# Designing a minibinder against an XRE-family regulator

The target is a putative XRE-family transcriptional regulator from Micrococcales, and the sequence used may represent just one domain of it.

Target sequence: MAQFWQVTYTWRLREVMAANGMYATSDIIGHLAEHGITMSTSQAHRLVTGTPDRLNLTVLAALCHILGVTTDELIDTNTHLVGVKPRAIGDTERHPRRARNGPVIRPVRAVITPPPGADDQ

Starting binder, 94 residues: SNEYEFLENIDLSEIFDEVMEGINDENADYVYDVFVDYAKLWILTGLGEDKIVEHGVKELREGLGEAAEEKIEKYKRNFRRFLREVKRALRELQ

Here is the predicted structure of the unmutated complex.
């Protein structure tokens, strides 16, 4: 029995900010500054719109205080057990078609100005 | 899940390329990120289109600075088209 745990998460900062009337990504900057955290507009945009795979815990704590929420309201986790897929009698495993065949068209970057959150973060 | 999750089933980059008419813009990656973010906010909040456009244009100005001022009205027009195409695509998924 081959099993492993899969962990995923959703970063809900944009949604929680909107519930607090903060619609622009930069609306959090002044609040963070009041908590001793300096953040540029580019940094705020990436924090709010991205899905961070690393996060300073002090920033997380400040966000919770600013927005009146707990950590689990900002980071919605999902953990589930994944096993070896049973093979259908006489059949091979089917491929997920949608994930592989969608058009992957994105604007070509031709600028010197670094866009926030366009690439690996 | 909700309608916000249905955005994953829409080819947002295809819609973006359509409203920009395939024009290579030096700021295209950043403009795309803003368009998508505010479209998601619009679906999430149900705010009026004009209010979402106002916030998105403000963010474009803040992120691009004076270099974008000659293009801001074009971005605003294309942003409205983007938002409307996203809503149309969501209706078709229902």
């Amino acid at each position: 029995m081959a099993q492993f745990w899969q962990v995923t998460y959703t970063w809900r900062l944009r949604e929680v900010m909107a519930a607090n009337g903060m619609y622009a990504t930069s609306d959090i900057i002044g609040h963070l500054a009041e908590h001793g955290i300096t953040m540029s507009t580019s940094q705020a945009h990436r924090l709010v719109t991205g899905t961070p795979d690393r996060l300073n815990l002090t920033v997380l704590a400040a966000l919770c205080h600013i927005l009146g929420v707990t950590t689990d309201e900002l980071i919605d986790t999902n953990t589930h057990l994944v096993g070896v897929k049973p093979r259908a009698i006489g059949d091979t495993e089917r491929h997920p078609r949608r994930a592989r065949n969608g058009p992957v068209i994105r604007p070509v970057r031709a600028v010197i100005t670094p866009p926030p959150g366009a690439d690996d973060q | 899940s909700n309608e916000y999750e249905f955005l994953e089933n829409i080819d947002l980059s295809e819609i973006f390329d359509e409203v920009m008419e395939g024009i290579n813009d030096e700021n295209a990656d950043y403009v795309y990120d803003v368009f998508v973010d505010y479209a998601k906010l619009w679906i999430l909040t149900g705010l009026g289109e004009d209010k979402i456009v106002e916030h998105g244009v403000k963010e474009l100005r803040e992120g691009l600075g004076e270099a974008a001022e000659e293009k801001i009205e074009k971005y605003k027009r294309n942003f409205r088209r983007f938002l409307r195409e996203v809503k149309r695509a969501l209706r078709e998924l229902q």

The site comprises target residues R14, E15, A18, T25, S26, T41, H45, V48 and T49 in helices, with Y23, A24, R98 and R100 in loops. Binding was never measured: all structures and effects described here were computed.

The starting design could not be placed on the target with confidence. Each variant was built on the best design so far, called the current lead, and compared with it. Substitutions always refer to the binder.

## 1. F6L/Y38F

The pair F6L/Y38F was predicted to bind more tightly than the starting design and became the current lead. The binder now had a defined position, with F38 in helix 3 resting against target Y23, while L6 in helix 1 made no lasting contact. Removing the tyrosine hydroxyl may have suited that aromatic neighbour, but this variant alone could not separate the two substitutions.

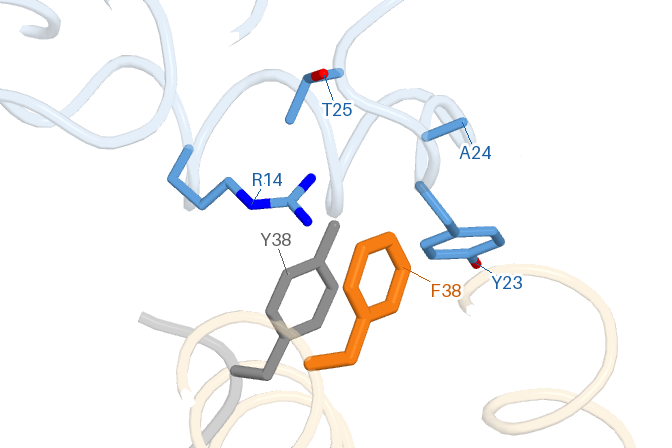
Y38F near target R14, Y23, A24 and T25, with the old side chain in gray, the new one in orange and target residues in blue. Throughout, dashed lines are the polar contacts of just the one model drawn; the description keeps to bonds found in a majority of the models.

## 2. E59M

With E59M, predicted affinity was lower, and the lead was kept. In helix 4, E59 had lain against target T25 and hydrogen-bonded to that residue, including its backbone, and to target H45. With methionine, the binder could no longer be placed reliably. Methionine has similar reach but is a poor hydrogen-bond acceptor, so the carboxylate was probably what mattered.

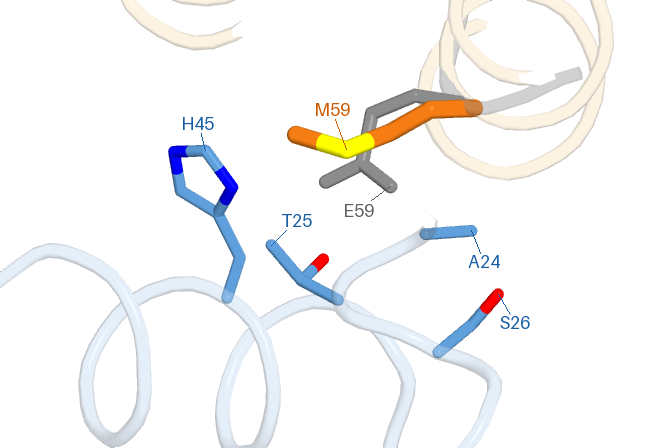
E59M with target A24, T25, S26 and H45.

## 3. D37Q

D37Q was predicted to be deleterious and was dropped. D37, in helix 3, had formed a salt bridge with target R14. Glutamine instead leaned against target T49, and the binder moved. A neutral amide cannot pair charges with arginine, and the new contact apparently did not compensate.

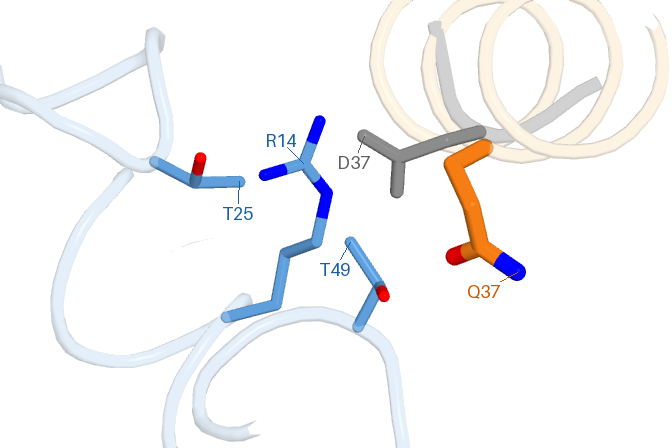
D37Q with target R14, T25 and T49.

## 4. K40I/E59T

The modelled interface deteriorated sharply with K40I/E59T, which was discarded. K40 in helix 3 had made no persistent target contact, whereas E59 had bonded to target T25 and H45. The variant had no dependable placement. Threonine can hydrogen-bond but is uncharged and probably too short to stand in for glutamate, although K40I may have shared the blame.

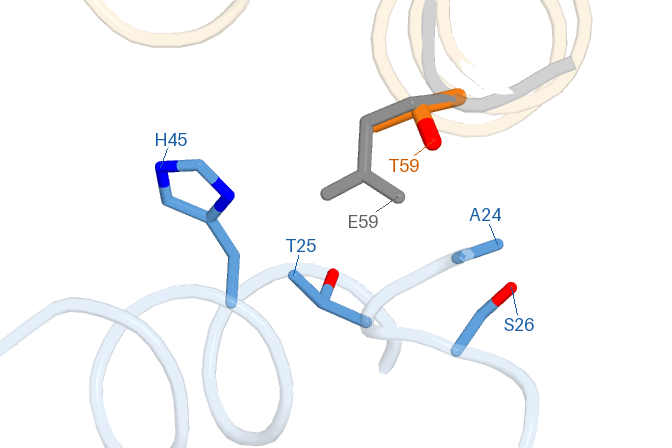
E59T, overlaid on the earlier pose, with target A24, T25, S26 and H45.

## 5. L41R

L41R was predicted to bind far more weakly and was not retained. L41 in helix 3 had nestled against target R14 and Y23, and with arginine no convincing complex emerged. Leucine can cover an aromatic ring and the hydrocarbon stem of an arginine. Its replacement probably crowded that space while bringing two positive charges together.

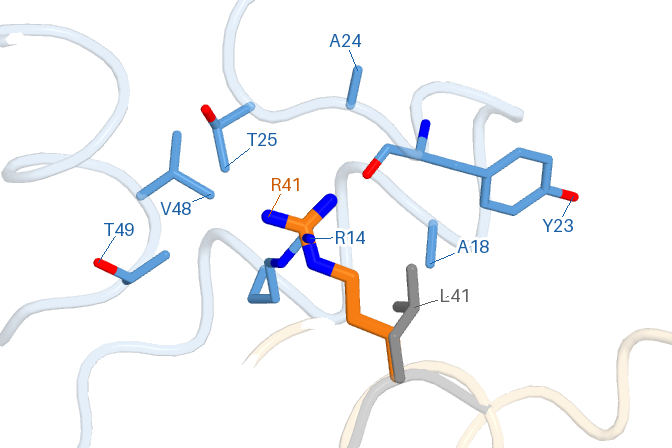
L41R, overlaid on the earlier pose, with target residues including R14, A18 and Y23.

## 6. F38Q

Predicted affinity was much lower with F38Q, so phenylalanine stayed. Its ring had met target Y23, whereas glutamine left the binder's position uncertain. A flexible, polar side chain presumably made a poor replacement for a broad nonpolar face.

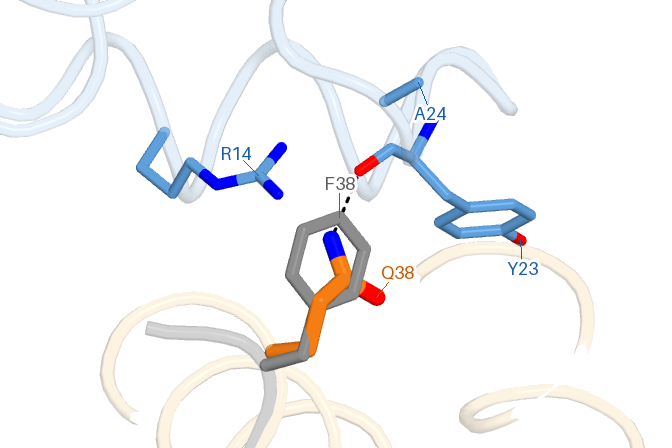
F38Q with target R14, Y23 and A24.

## 7. L47M

L47M was predicted to be essentially neutral, and the lead kept its leucine. Both side chains reached target Y23 from the loop after helix 3. The binder shifted, and its K58 lost a contact with target A24 and a salt bridge to target D27. This suggested that position 47 tolerated either hydrophobic residue and that the K58 contacts were dispensable.

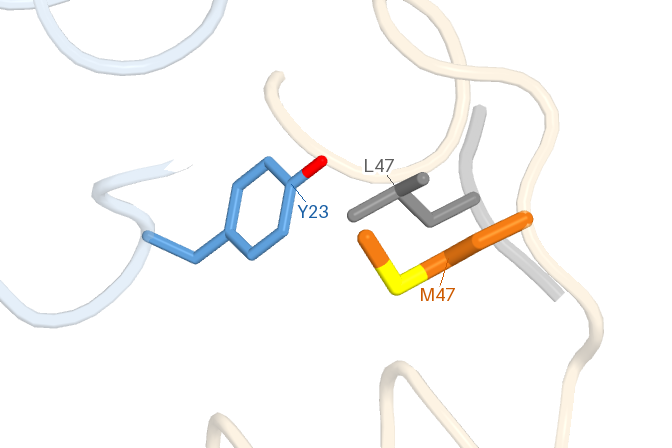
L47M beside target Y23.

## 8. V34S

The modelled interface improved with V34S, which joined F6L/Y38F in the current lead. Valine and serine at this helix 3 position both only grazed target H45. However, the binder repositioned, and its Y30 gained a hydrogen bond to that histidine. The benefit may have been indirect, with the smaller side chain making room for a neighbour one helical turn away.

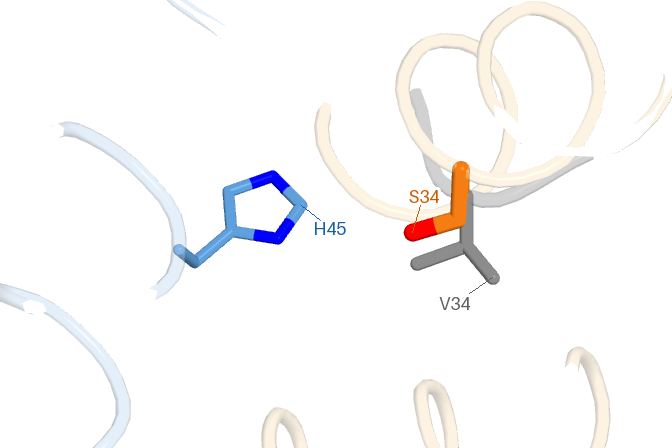
V34S beside target H45.

## 9. F38Y

The reversion F38Y was predicted to bind more weakly and was set aside. Phenylalanine had contacted target Y23, but tyrosine lay against target A24 and hydrogen-bonded to the backbone of target T25. The binder shifted, bringing its T45 against target Y23. An added hydrogen bond need not be a net gain, since burying a polar group costs its interactions with water. This variant isolated the preference for phenylalanine, at least in this background.

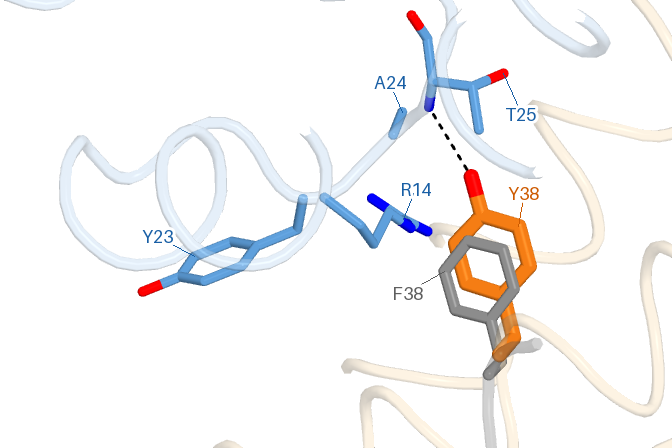
F38Y with target R14, Y23, A24 and T25.

## 10. D37R

D37R was predicted to be strongly deleterious and was rejected. Aspartate had paired with target R14 and by now also touched target T49. With arginine, the model could not settle on a placement. Reversing the charge did more harm than removing it had in the earlier lead, consistent with attraction to R14 turning into repulsion.

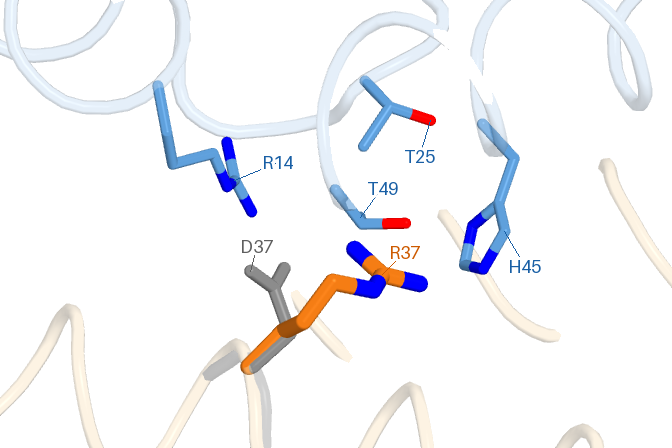
D37R, overlaid on the earlier pose, with target R14, T25, H45 and T49.

## 11. H55F

Predicted affinity was higher with H55F, and the substitution was carried forward. Histidine in helix 4 had touched target Y23, while phenylalanine covered both Y23 and A24, plausibly because a larger, less polar ring suited this loop.

The rest of the interface rearranged too. Binder Y4, T45 and E59 gained packing contacts with target E15, Y23 and H45, respectively. Binder F38 left target Y23, and binder K58 lost its contacts with target A24 and D27. The gain may therefore have reflected the new fit as a whole.

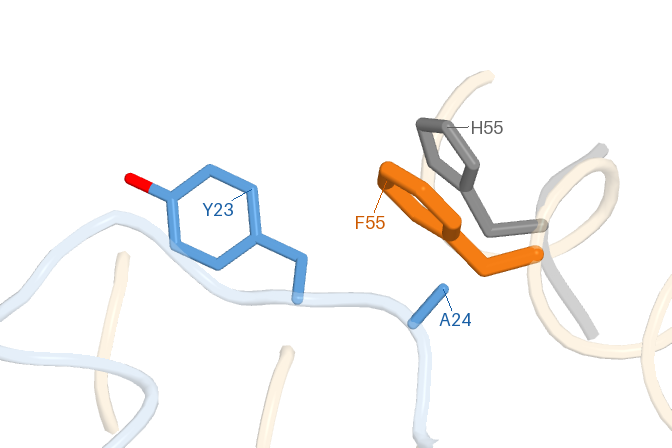
H55F, with the old binder overlaid on the new pose, beside target Y23 and A24.

## 12. N24W/F38D

N24W/F38D was predicted to bind much more weakly, leaving the lead unchanged. Binder N24, in a loop, had no stable target contact, and F38 by then sat against target T25. The variant could not be positioned with any certainty. Replacing a nonpolar ring with a charge was the likelier cause, given the other results at position 38, but the bulky tryptophan could not be ruled out.

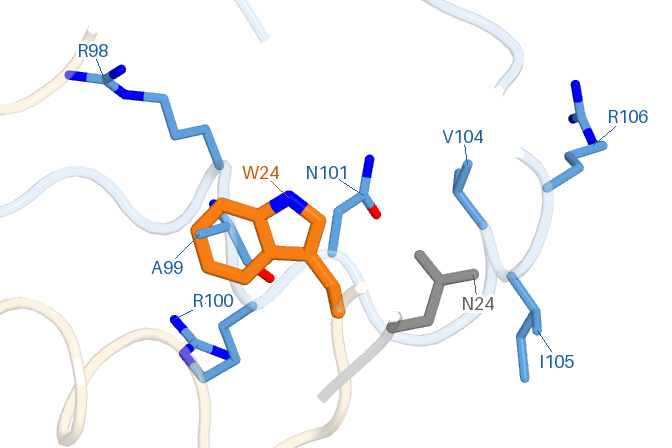
N24W, overlaid on the earlier pose, with target residues including R98, R100 and V104.

## 13. E21L/D25A

With E21L/D25A, the modelled interface deteriorated greatly, and neither substitution was kept. These binder loop positions made no consistent target contact before or after. The binder nevertheless moved, and its Y30 lost the hydrogen bond to target H45. Removing two negative charges may have altered the loop or the overall electrostatics, but the contacts did not account for so large an effect.

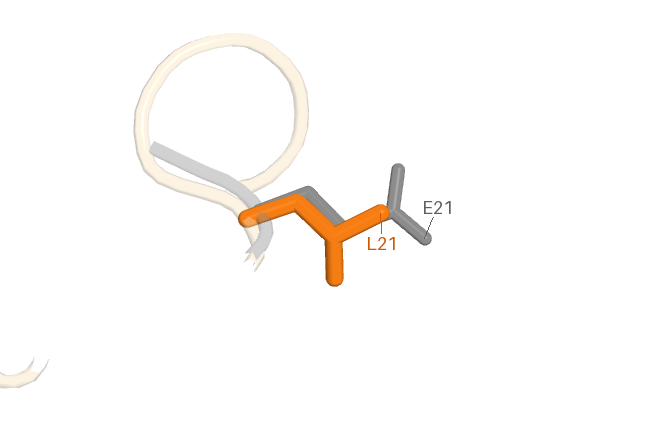
E21L, with the old binder overlaid on the new pose and no target residue near enough to draw.

## 14. L41F

L41F gave far lower predicted affinity and was abandoned. Leucine had fitted against target R14 and Y23, whereas phenylalanine yielded no trustworthy arrangement. Hydrophobicity alone was evidently insufficient. Together with L41R, this suggested a snug space that could not accommodate larger side chains.

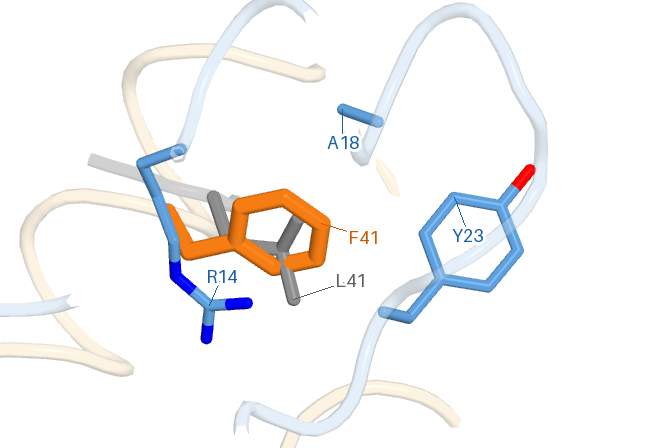
L41F with target R14, A18 and Y23.

## 15. E59K

E59K was predicted to be highly deleterious, so glutamate remained. E59 had both hydrogen-bonded to and pressed against target T25 and H45, and with lysine the placement became unreliable. Lysine donates hydrogen bonds but cannot accept them. Like the methionine and threonine variants, it pointed to a need for a long, acidic acceptor here.

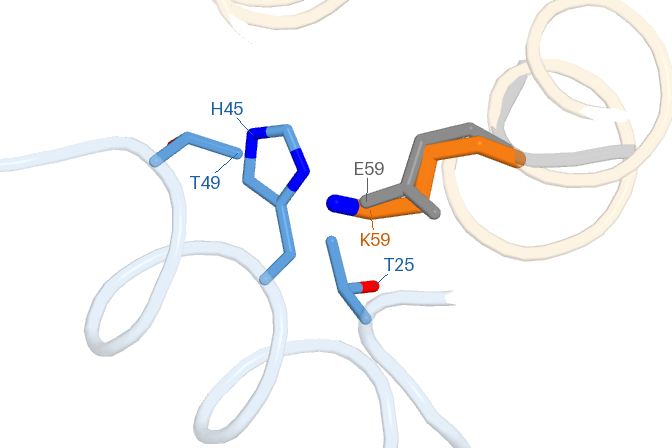
E59K, overlaid on the earlier pose, with target T25, H45 and T49.

## 16. L44K

The L44K variant was predicted to bind far more weakly and went no further. L44 in helix 3 had rested against target E15. Lysine might seem a natural partner for that glutamate, yet no well-defined complex resulted. Leucine was probably providing a nonpolar fit, and target R14 next door may have disfavored another positive charge.

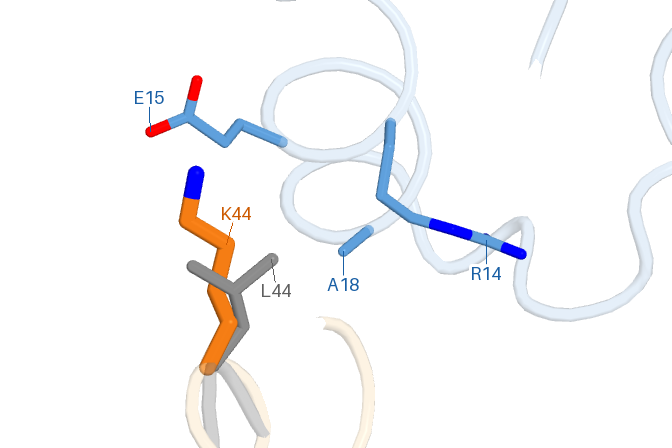
L44K, overlaid on the earlier pose, with target R14, E15 and A18.

## 17. A28G/E66K

A28G/E66K was predicted to be beneficial and became the current lead. Neither position 28 in helix 3 nor position 66 in helix 5 held a lasting target contact, before or after, although the binder shifted. Glycine adds backbone flexibility and E66K reverses a charge, but the contacts did not explain the gain, and neither substitution could be credited alone.

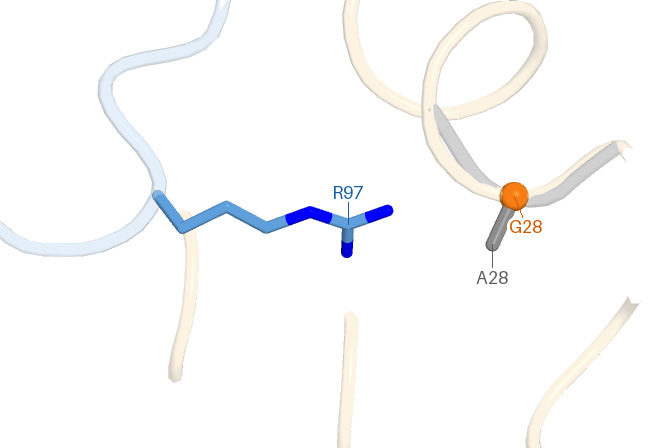
A28G, with the old binder overlaid on the new pose, near target R97.

## The final design

The best design overall was variant 17, carrying F6L/A28G/V34S/Y38F/H55F/E66K. Its modelled interface was far better than that of the start and was predicted with confidence.

Final binder sequence: SNEYELLENIDLSEIFDEVMEGINDENGDYVYDSFVDFAKLWILTGLGEDKIVEFGVKELREGLGKAAEEKIEKYKRNFRRFLREVKRALRELQ

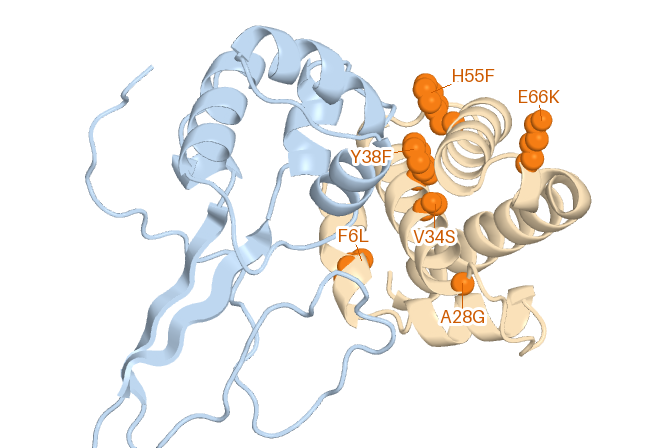
The whole final complex, with the target in pale blue, the binder in pale orange and side chains that differ from the start as orange spheres.

## What this target wants from a binder

The predictions favored two acidic anchors on the binder: D37, paired with target R14, and E59, hydrogen-bonded to target T25 and H45. Every variant that neutralized or reversed either charge fared worse.

They also favored well-fitted nonpolar side chains. Binder L41 met target R14 and Y23, and L44 met target R14, E15 and A18. Binder T45, L47 and F55 gathered around target Y23, while F38 lay against target T25. Phenylalanine was preferred at positions 38 and 55, methionine was tolerated at 47, and serine outperformed valine at 34. Binder Y4 against target E15, Y30 against target H45 and a salt bridge from D11 to target R100 completed the interface, though these positions were never varied.

The predictions argued against polar groups at binder position 38, larger side chains at 41, and positive charge at 37, 41, 44 or 59. They also cautioned against removing the binder's loop acids E21 and D25 together, even though neither held a steady contact with the target.